# Fitting a nanobody to a helix and a strand edge

How can one binder both cover greasy side chains and satisfy the polar backbone of an exposed strand? This site poses both demands, on a siderophore-interacting protein C-terminal domain-containing protein from Micrococcales.

Target sequence: MLLSDVLPATIAWNPREGDSVLLGAVDADIAIAETVAATLPAKARGRIFLEVADASGIREFSAPGRVCVTWLRRDVGQSMRAAVDAWLAEMLPVEAEREHQVYAWVSGDRAAHALTSD

Starting nanobody: QWQLVESGGGLVQAGGSLRLSCTASGFTSSIDVRAWYRQTAGNEREWVAFITRSGNTNYAKSVKGRFTISRDNAKNTVYLQMNSLKPEDTAVYYCATFVLPKGFGELYEYWGQGTPVTVSS

Structure prediction before any mutation:
């Protein structure tokens, strides 16, 4: 599976060394997160939140060593959306004051959402 | 195109209260963080408070317990309730939003023009 198979062609996904990456995926969308994570540079940093129904859905997930991967279980009340929101609330003050970019993808944010640029 | 309009700034005596508003125009995004920053003359802009789309909040240490950020998603408006104001809170207050307008990729930041707040002793 190539990155172009899962991301719109008009969207540039090019995190550089020093940029932060935030991925959030639920259930079947975790396969998309795997594809995106495979494109990350070795020195990428950030967070990947992966939500499954229960512990049986937890599996190996490859990401650069500075990218923290957190599995979340719906059966114990954990939510990918809640984890993403908590991360944003704590980290954006630091990231917004830097010259580096934050790249993100979150389940449900594909081309099916209404988007605007400009 | 995102546009932000702040209001509610002004002059207030120390110990008083003031409520700032910021109304945004633009399309919704699943990542939509609203924030307040402030800037005094000759200094860098300083973070004050964040609120996420789902309502999670965070505050700078200097304002925690005195300021409250809230949002009304139906009106696309964020508020900053400022209580127990001190002369050191005097600044131009800026509303900001951080969004993912294309559903993924770079987070984009948009800023308002600022609203001045003066706290007299």
């Amino acid at each position: 599976m190539l990155l172009s198979d899962v991301l719109p062609a008009t969207i540039a996904w090019n995190p550089r060394e020093g940029d932060s990456v935030l991925l959030g995926a639920v259930d079947a969308d975790i396969a998309i997160a795997e594809t995106v994570a495979a494109t990350l540079p070795a020195k990428a940093r950030g967070r990947i939140f992966l939500e499954v129904a229960d512990a049986s859905g937890i599996r190996e997930f490859s990401a650069p060593g500075r990218v923290c991967v957190t599995w979340l279980r719906r059966d114990v009340g954990q939510s990918m959306r809640a984890a993403v929101d908590a991360w944003l609330a704590e980290m954006l003050p630091v990231e917004a004051e830097r010259e580096h970019q934050v790249y993100a993808w979150v389940s449900g944010d594909r081309a099916a959402h209404a988007l605007t640029s400009d | 195109q995102w546009q932000l309009v702040e209001s509610g700034g002004g002059l207030v005596q120390a110990g008083g209260s003031l409520r700032l508003s910021c109304t945004a125009s633009g399309f919704t995004s699943s990542i939509d963080v609203r924030a307040w920053y402030r800037q005094t003359a000759g200094n860098e802009r300083e973070w004050v408070a964040f609120i996420t789309r789902s309502g999670n909040t965070n505050y700078a240490k200097s304002v925690k317990g005195r300021f409250t950020i809230s949002r009304d998603n139906a009106k696309n408006t964020v508020y900053l309730q400022m209580n127990s104001l001190k002369p050191e809170d005097t600044a131009v207050y800026y509303c900001a939003t951080f969004v993912l307008p294309k559903g993924f990729g770079e987070l984009y930041e948009y800023w308002g023009q600022g609203t001045p707040v003066t706290v007299s002793s």

Every verdict on binding here is computed from the interface of a predicted structure, and nothing is measured. Numbering runs sequentially along each chain, without an antibody scheme. Each mutant is made from and compared with the baseline, the best design so far.

## The CDR3 backbone and CDR1

What happens when the binder takes Ser30→Lys in CDR1 and Gly105→Leu in CDR3? The mutant ranks lower. In the baseline, Ser30 hydrogen-bonds to target Asp109, and Gly105 pairs backbone to backbone with target Ala104. Leucine might crowd that pairing, but the mutant cannot be placed reliably, so its contacts are unknown.

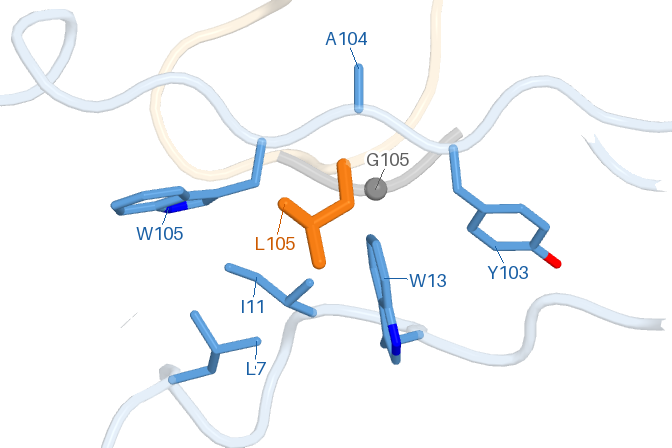
Binder Gly105→Leu, old in gray and new in orange, with target Ile11, Trp13 and Ala104 in blue. These views use one predicted model apiece and draw its polar contacts as dashes; only those that persist from model to model count as bonds in the text.

Do the CDR3 swaps Gly103→Pro and Glu106→Asp help or hurt? They are expected to hurt. Binder Glu106 hydrogen-bonds to target Gln101, which a shorter aspartate may not reach. Proline restricts a backbone that brushes target Trp105 and Val106. With the new arrangement uncertain, either could be responsible.

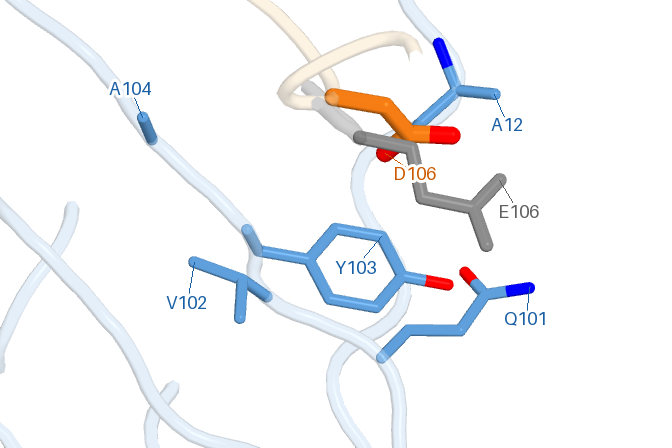
Binder Glu106→Asp beside target Gln101, Val102 and Tyr103.

How about Ile31→Trp in CDR1 with Lys102→Leu in CDR3? The pair is predicted to be neutral and is not kept. Binder Ile31 touches target Leu88 and Val106; tryptophan keeps Val106 and trades Leu88 for Met80, Arg81 and Val84 as the nanobody shifts. Binder Leu102 loses the lysine's contact with target Ile11. Elsewhere, binder Leu100 and Phe104 gain target Leu22 and Val6 respectively, so gains and losses may cancel.

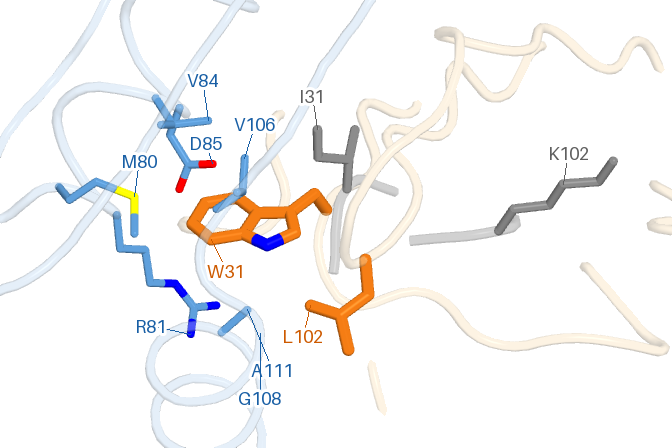
Binder Ile31→Trp and Lys102→Leu, with target Met80, Arg81, Val84 and Val106.

## The hydrophobic patch and the helix face

Where do Thr52→His in CDR2 and Phe104→Met in CDR3 leave the design? It is a poorer predicted binder, with no dependable bound structure. Binder Thr52 sits against Asp85 and Ala89 on the target helix, where histidine may be too bulky. Binder Phe104 covers a hydrophobic patch of target Leu7, Ile11, Trp13 and Trp105, which flexible methionine may fill less well.

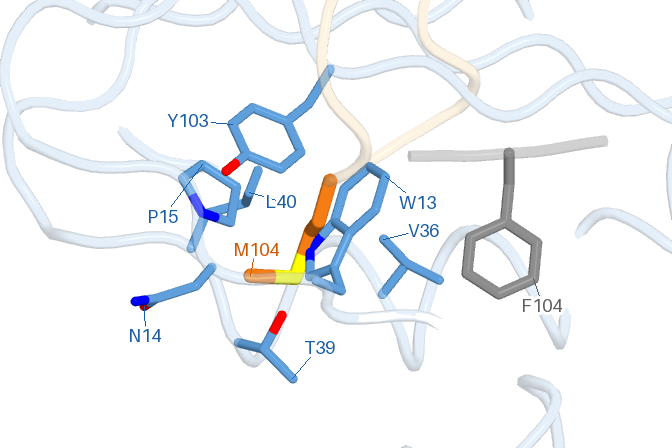
Binder Phe104→Met, laid onto the baseline pose, with target Trp13, Val36 and Tyr103.

What about Val33→Met in CDR1 alongside Phe104→Ser? These swaps are predicted to be deleterious, and the new contacts are unresolved. Small, polar serine would probably leave the patch uncovered, while methionine may overfill the space where binder Val33 meets target Leu88 and Leu92.

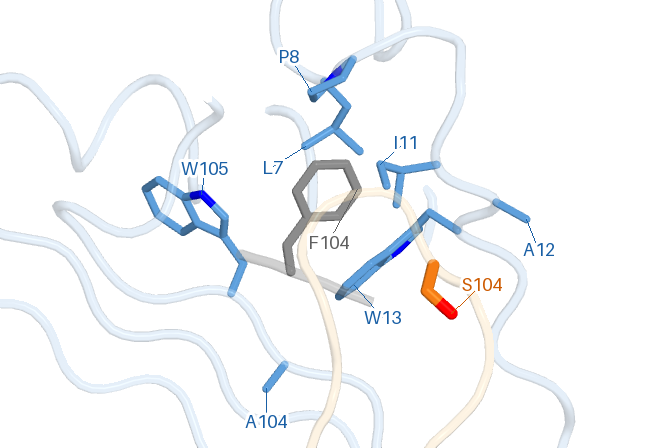
Binder Phe104→Ser, laid onto the baseline pose, with target Leu7, Ile11, Trp13 and Trp105.

How do the modest swaps Thr52→Val, Ser54→Thr and Gly105→Ala fare? By the model, this mutant is less likely to bind, and its position is unclear. In CDR2, valine removes a hydroxyl near target Asp85, and threonine adds a branch where binder Ser54 hydrogen-bonds to that acid. In CDR3, even a methyl group might disturb the strand pairing.

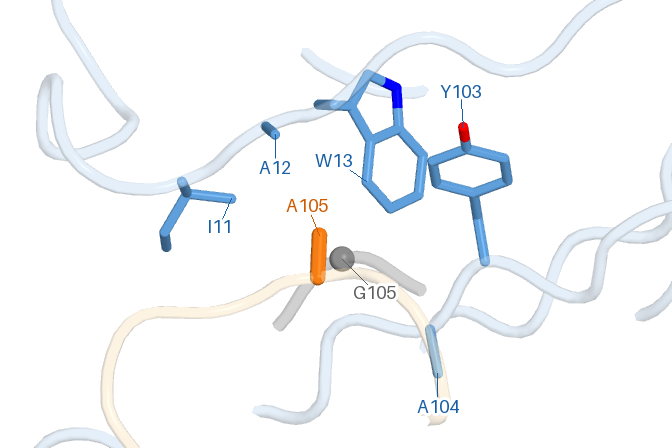
Binder Gly105→Ala near target Ile11, Tyr103 and Ala104.

What if two CDR3 neighbours change together, as Phe104→Val and Gly105→Leu? The result ranks lower and yields no trustworthy complex. Valine is hydrophobic but may be too short for the patch, and leucine again replaces the glycine paired with target Ala104.

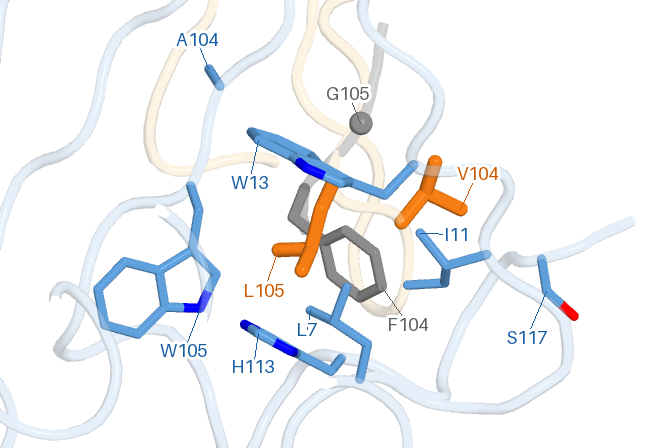
Binder Gly105→Leu and Phe104→Val, with target Leu7, Ile11, Trp13 and Ala104.

What follows from Asn56→Tyr in CDR2 plus Leu100→Ile and Gly105→Val in CDR3? The combination is expected to hurt, so the starting design remains the baseline. Binder Asn56 only grazes the helix, whereas Leu100 and Gly105 both meet target Ala104. Side chains that branch beside the backbone could disrupt this junction, though the prediction is too uncertain to show it.

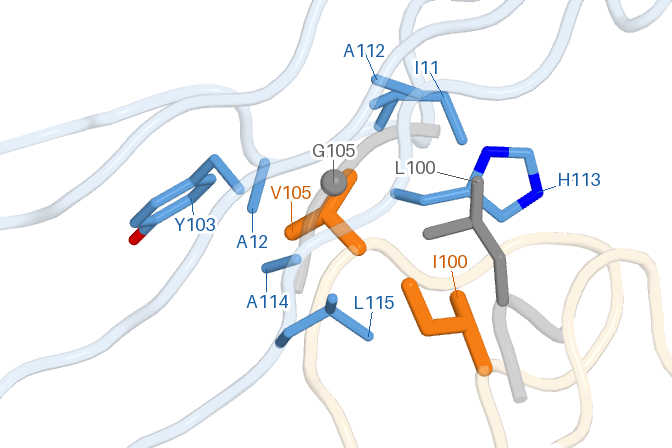
Binder Gly105→Val and Leu100→Ile, with target Ile11, Tyr103 and Ala114.

## The flanks of CDR3 and the CDR2 loop

What do Phe98→Tyr, Glu106→Ala and Glu109→Thr do in CDR3? They make a better predicted binder, which becomes the baseline. Binder Tyr98 keeps target Leu92 but loses Ala96. Binder Ala106 stays against target Tyr103 and gives up Gln101, while position 109 makes no lasting contact before or after.

Elsewhere, binder Thr52 gains target Leu88, binder Phe50 loses target Ala89, and binder Ser30 loses its hydrogen bond to target Asp109. These contacts do not explain the gain. Shedding negative charge might contribute, but no swap is isolated.

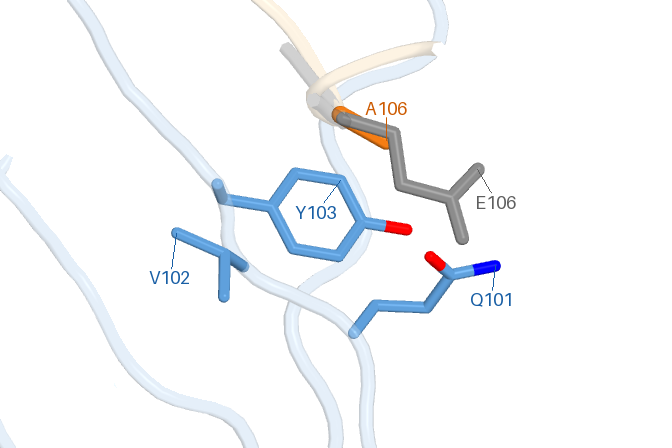
Binder Glu106→Ala beside target Gln101, Val102 and Tyr103.

How does this baseline respond to Thr52→Asn, Thr57→Asp and Asn58→Val in CDR2? The mutant ranks far lower and finds no convincing placement. Valine cannot reproduce the side-chain hydrogen bond from binder Asn58 to the backbone of target Ala89. Asparagine may fit target Leu88 and Ala89 less well than Thr52 does, and Asp57 brings charge toward an already acidic helix.

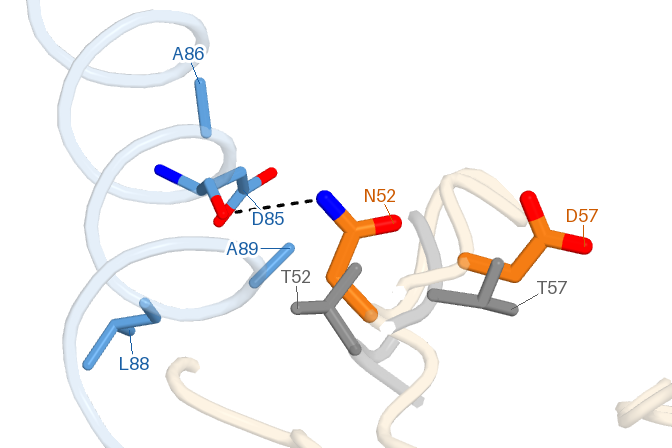
Binder Thr52→Asn and Thr57→Asp, with target Asp85, Leu88 and Ala89.

What comes of a swap in each loop, Ser30→Arg, Ser54→Val and Gly103→Phe? The set is predicted to be strongly deleterious. Valine lacks the hydroxyl that binder Ser54 offers target Asp85. The backbone of binder Ser30 bonds to target Arg81, which might repel an incoming arginine. Without a reliable structure, the part played by phenylalanine stays open.

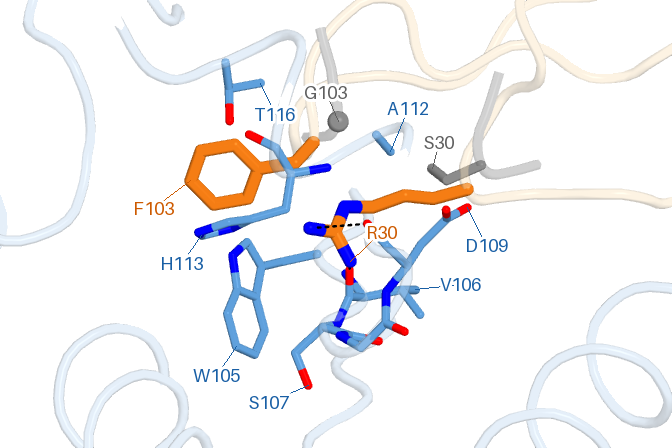
Binder Ser30→Arg and Gly103→Phe, with target Trp105, Val106 and Asp109.

## The tip of CDR3 and its surroundings

Suppose the tip takes Gly103→Ala, Phe104→Tyr and Gly105→Arg: which way does it move? It ranks lower, with its bound geometry in doubt. Tyrosine brings a hydroxyl to the hydrophobic patch, and arginine puts bulk and charge where glycine pairs with target Ala104. Either could plausibly be costly.

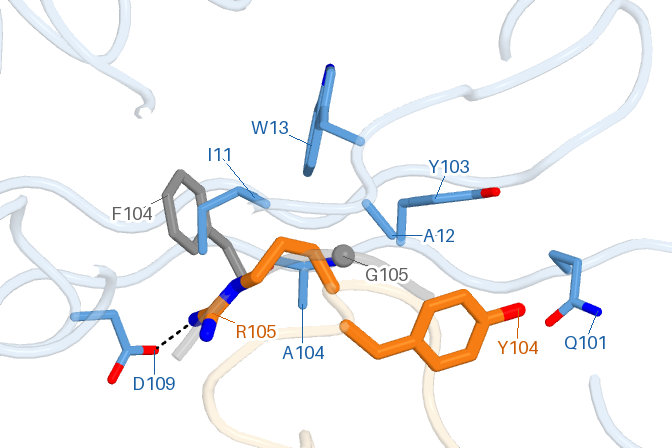
Binder Gly105→Arg and Phe104→Tyr, with target Ile11, Trp13 and Ala104.

And Arg53→Glu in CDR2 with Phe104→Ile? These swaps are expected to help, and both enter the baseline. Binder Ile104 keeps target Leu7, Ile11 and Trp105, and touches Trp13 in place of Pro8, so the patch appears not to require an aromatic ring. Binder position 53 only skims target Asp85 in either form, though its charge reversal may share the credit.

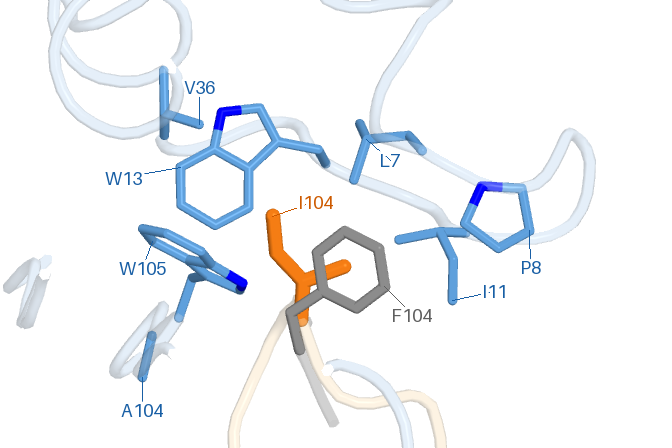
Binder Phe104→Ile among target Leu7, Pro8, Ile11, Trp13 and Trp105.

What is the effect of making each loop greasier with Ser29→Phe, Asn56→Ile and Lys102→Ile? This is a far poorer predicted binder, with no settled orientation. Binder Ser29 has no steady partner and Asn56 merely brushes the helix, so their replacements may have little to bury against. Isoleucine may also miss the contact between binder Lys102 and target Ile11.

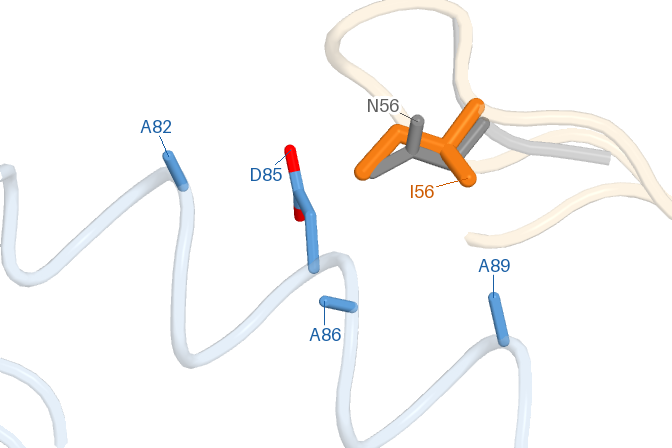
Binder Asn56→Ile near target Ala82, Asp85, Ala86 and Ala89.

How does CDR3 take Gly103→Tyr and Tyr108→Ile? The pair is predicted to be beneficial and is carried forward. Where glycine made only glancing contact, binder Tyr103 rests against target Pro8 and Trp105 and forms a backbone hydrogen bond with target Val106, extending the strand pairing. Framework Trp47 also gains target Glu97. Binder position 108 has no steady contact in either form, so tyrosine is the likelier contributor, although it is not tested alone.

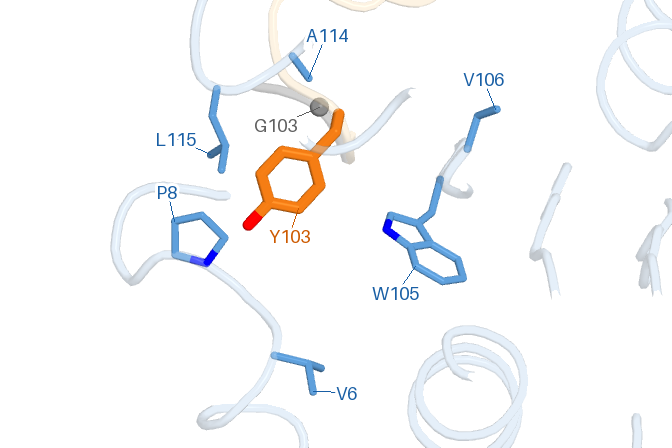
Binder Gly103→Tyr with target Pro8, Trp105 and Val106.

## The strand edge and the neighbouring helix

Where does a mutant with Ile31→Leu, Gly105→Asn and Ala106→Asp stand? By the model it is far less likely to bind, and its contacts cannot be assigned. Leucine reshapes a side chain lying against target Leu88 and Val106. Asparagine may crowd the pairing with target Ala104, and aspartate restores charge beside target Tyr103.

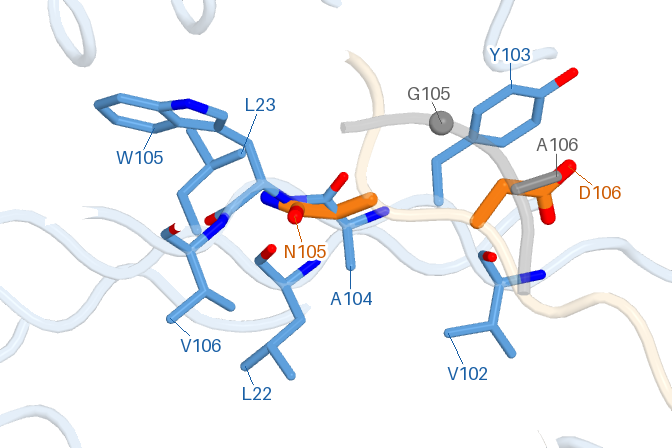
Binder Gly105→Asn and Ala106→Asp, laid onto the baseline pose, with target Val102, Tyr103 and Ala104.

What of Phe50→Asn in CDR2 with Gly105→Thr? This mutant ranks far lower, leaving the baseline unchanged. Asparagine removes the ring covering target Leu92 and Pro93, and threonine adds a branched side chain at the strand edge. Both may matter, but no credible complex emerges to tell them apart.

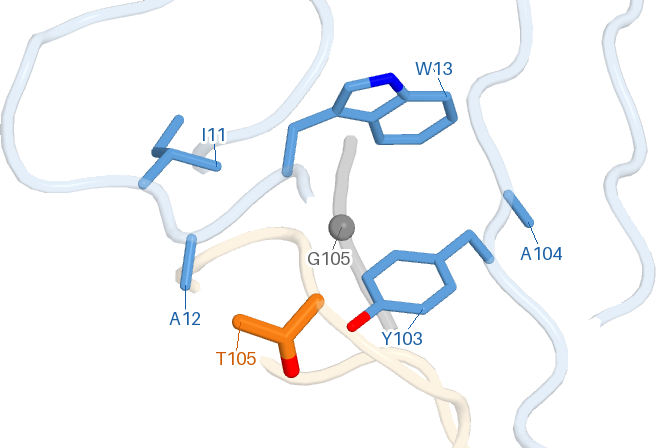
Binder Gly105→Thr near target Ile11, Trp13 and Ala104.

## The whole interface

The best design carries Arg53→Glu, Phe98→Tyr, Gly103→Tyr, Phe104→Ile, Glu106→Ala, Tyr108→Ile and Glu109→Thr. It ranks far higher than the start, and its interface is predicted with moderate confidence.

Final nanobody: QWQLVESGGGLVQAGGSLRLSCTASGFTSSIDVRAWYRQTAGNEREWVAFITESGNTNYAKSVKGRFTISRDNAKNTVYLQMNSLKPEDTAVYYCATYVLPKYIGALITYWGQGTPVTVSS

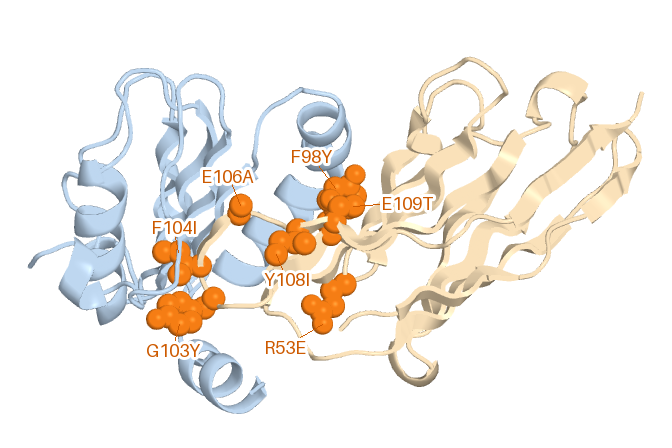
The final complex, with the target pale blue, the binder pale orange and the changed side chains as orange spheres.

The predictions favor a CDR3 that lies along the target strand, with binder Tyr103, Gly105 and Leu107 bonded through their backbones to target Val106, Ala104 and Val102 respectively. Beside this pairing, they favor tyrosine at binder position 103, a substantial hydrophobic side chain such as isoleucine at 104, and small, uncharged alanine at 106.

On the helix, they favor nonpolar cover for target Leu88, Leu92 and Pro93, supplied by binder Ile31, Val33, Trp47, Phe50 and Tyr98. Small polar CDR2 residues complete the fit: Thr52, Ser54 and Asn56 hydrogen-bond to target Asp85, and Asn58 to the backbone of target Ala89.

The clearest thing to avoid is replacing binder Gly105, since every mutant that does so ranks lower. The predictions also disfavor aspartate at binder position 106 and greasy replacements for the polar CDR2 residues. Because the swaps always come in groups, each of these preferences remains an inference.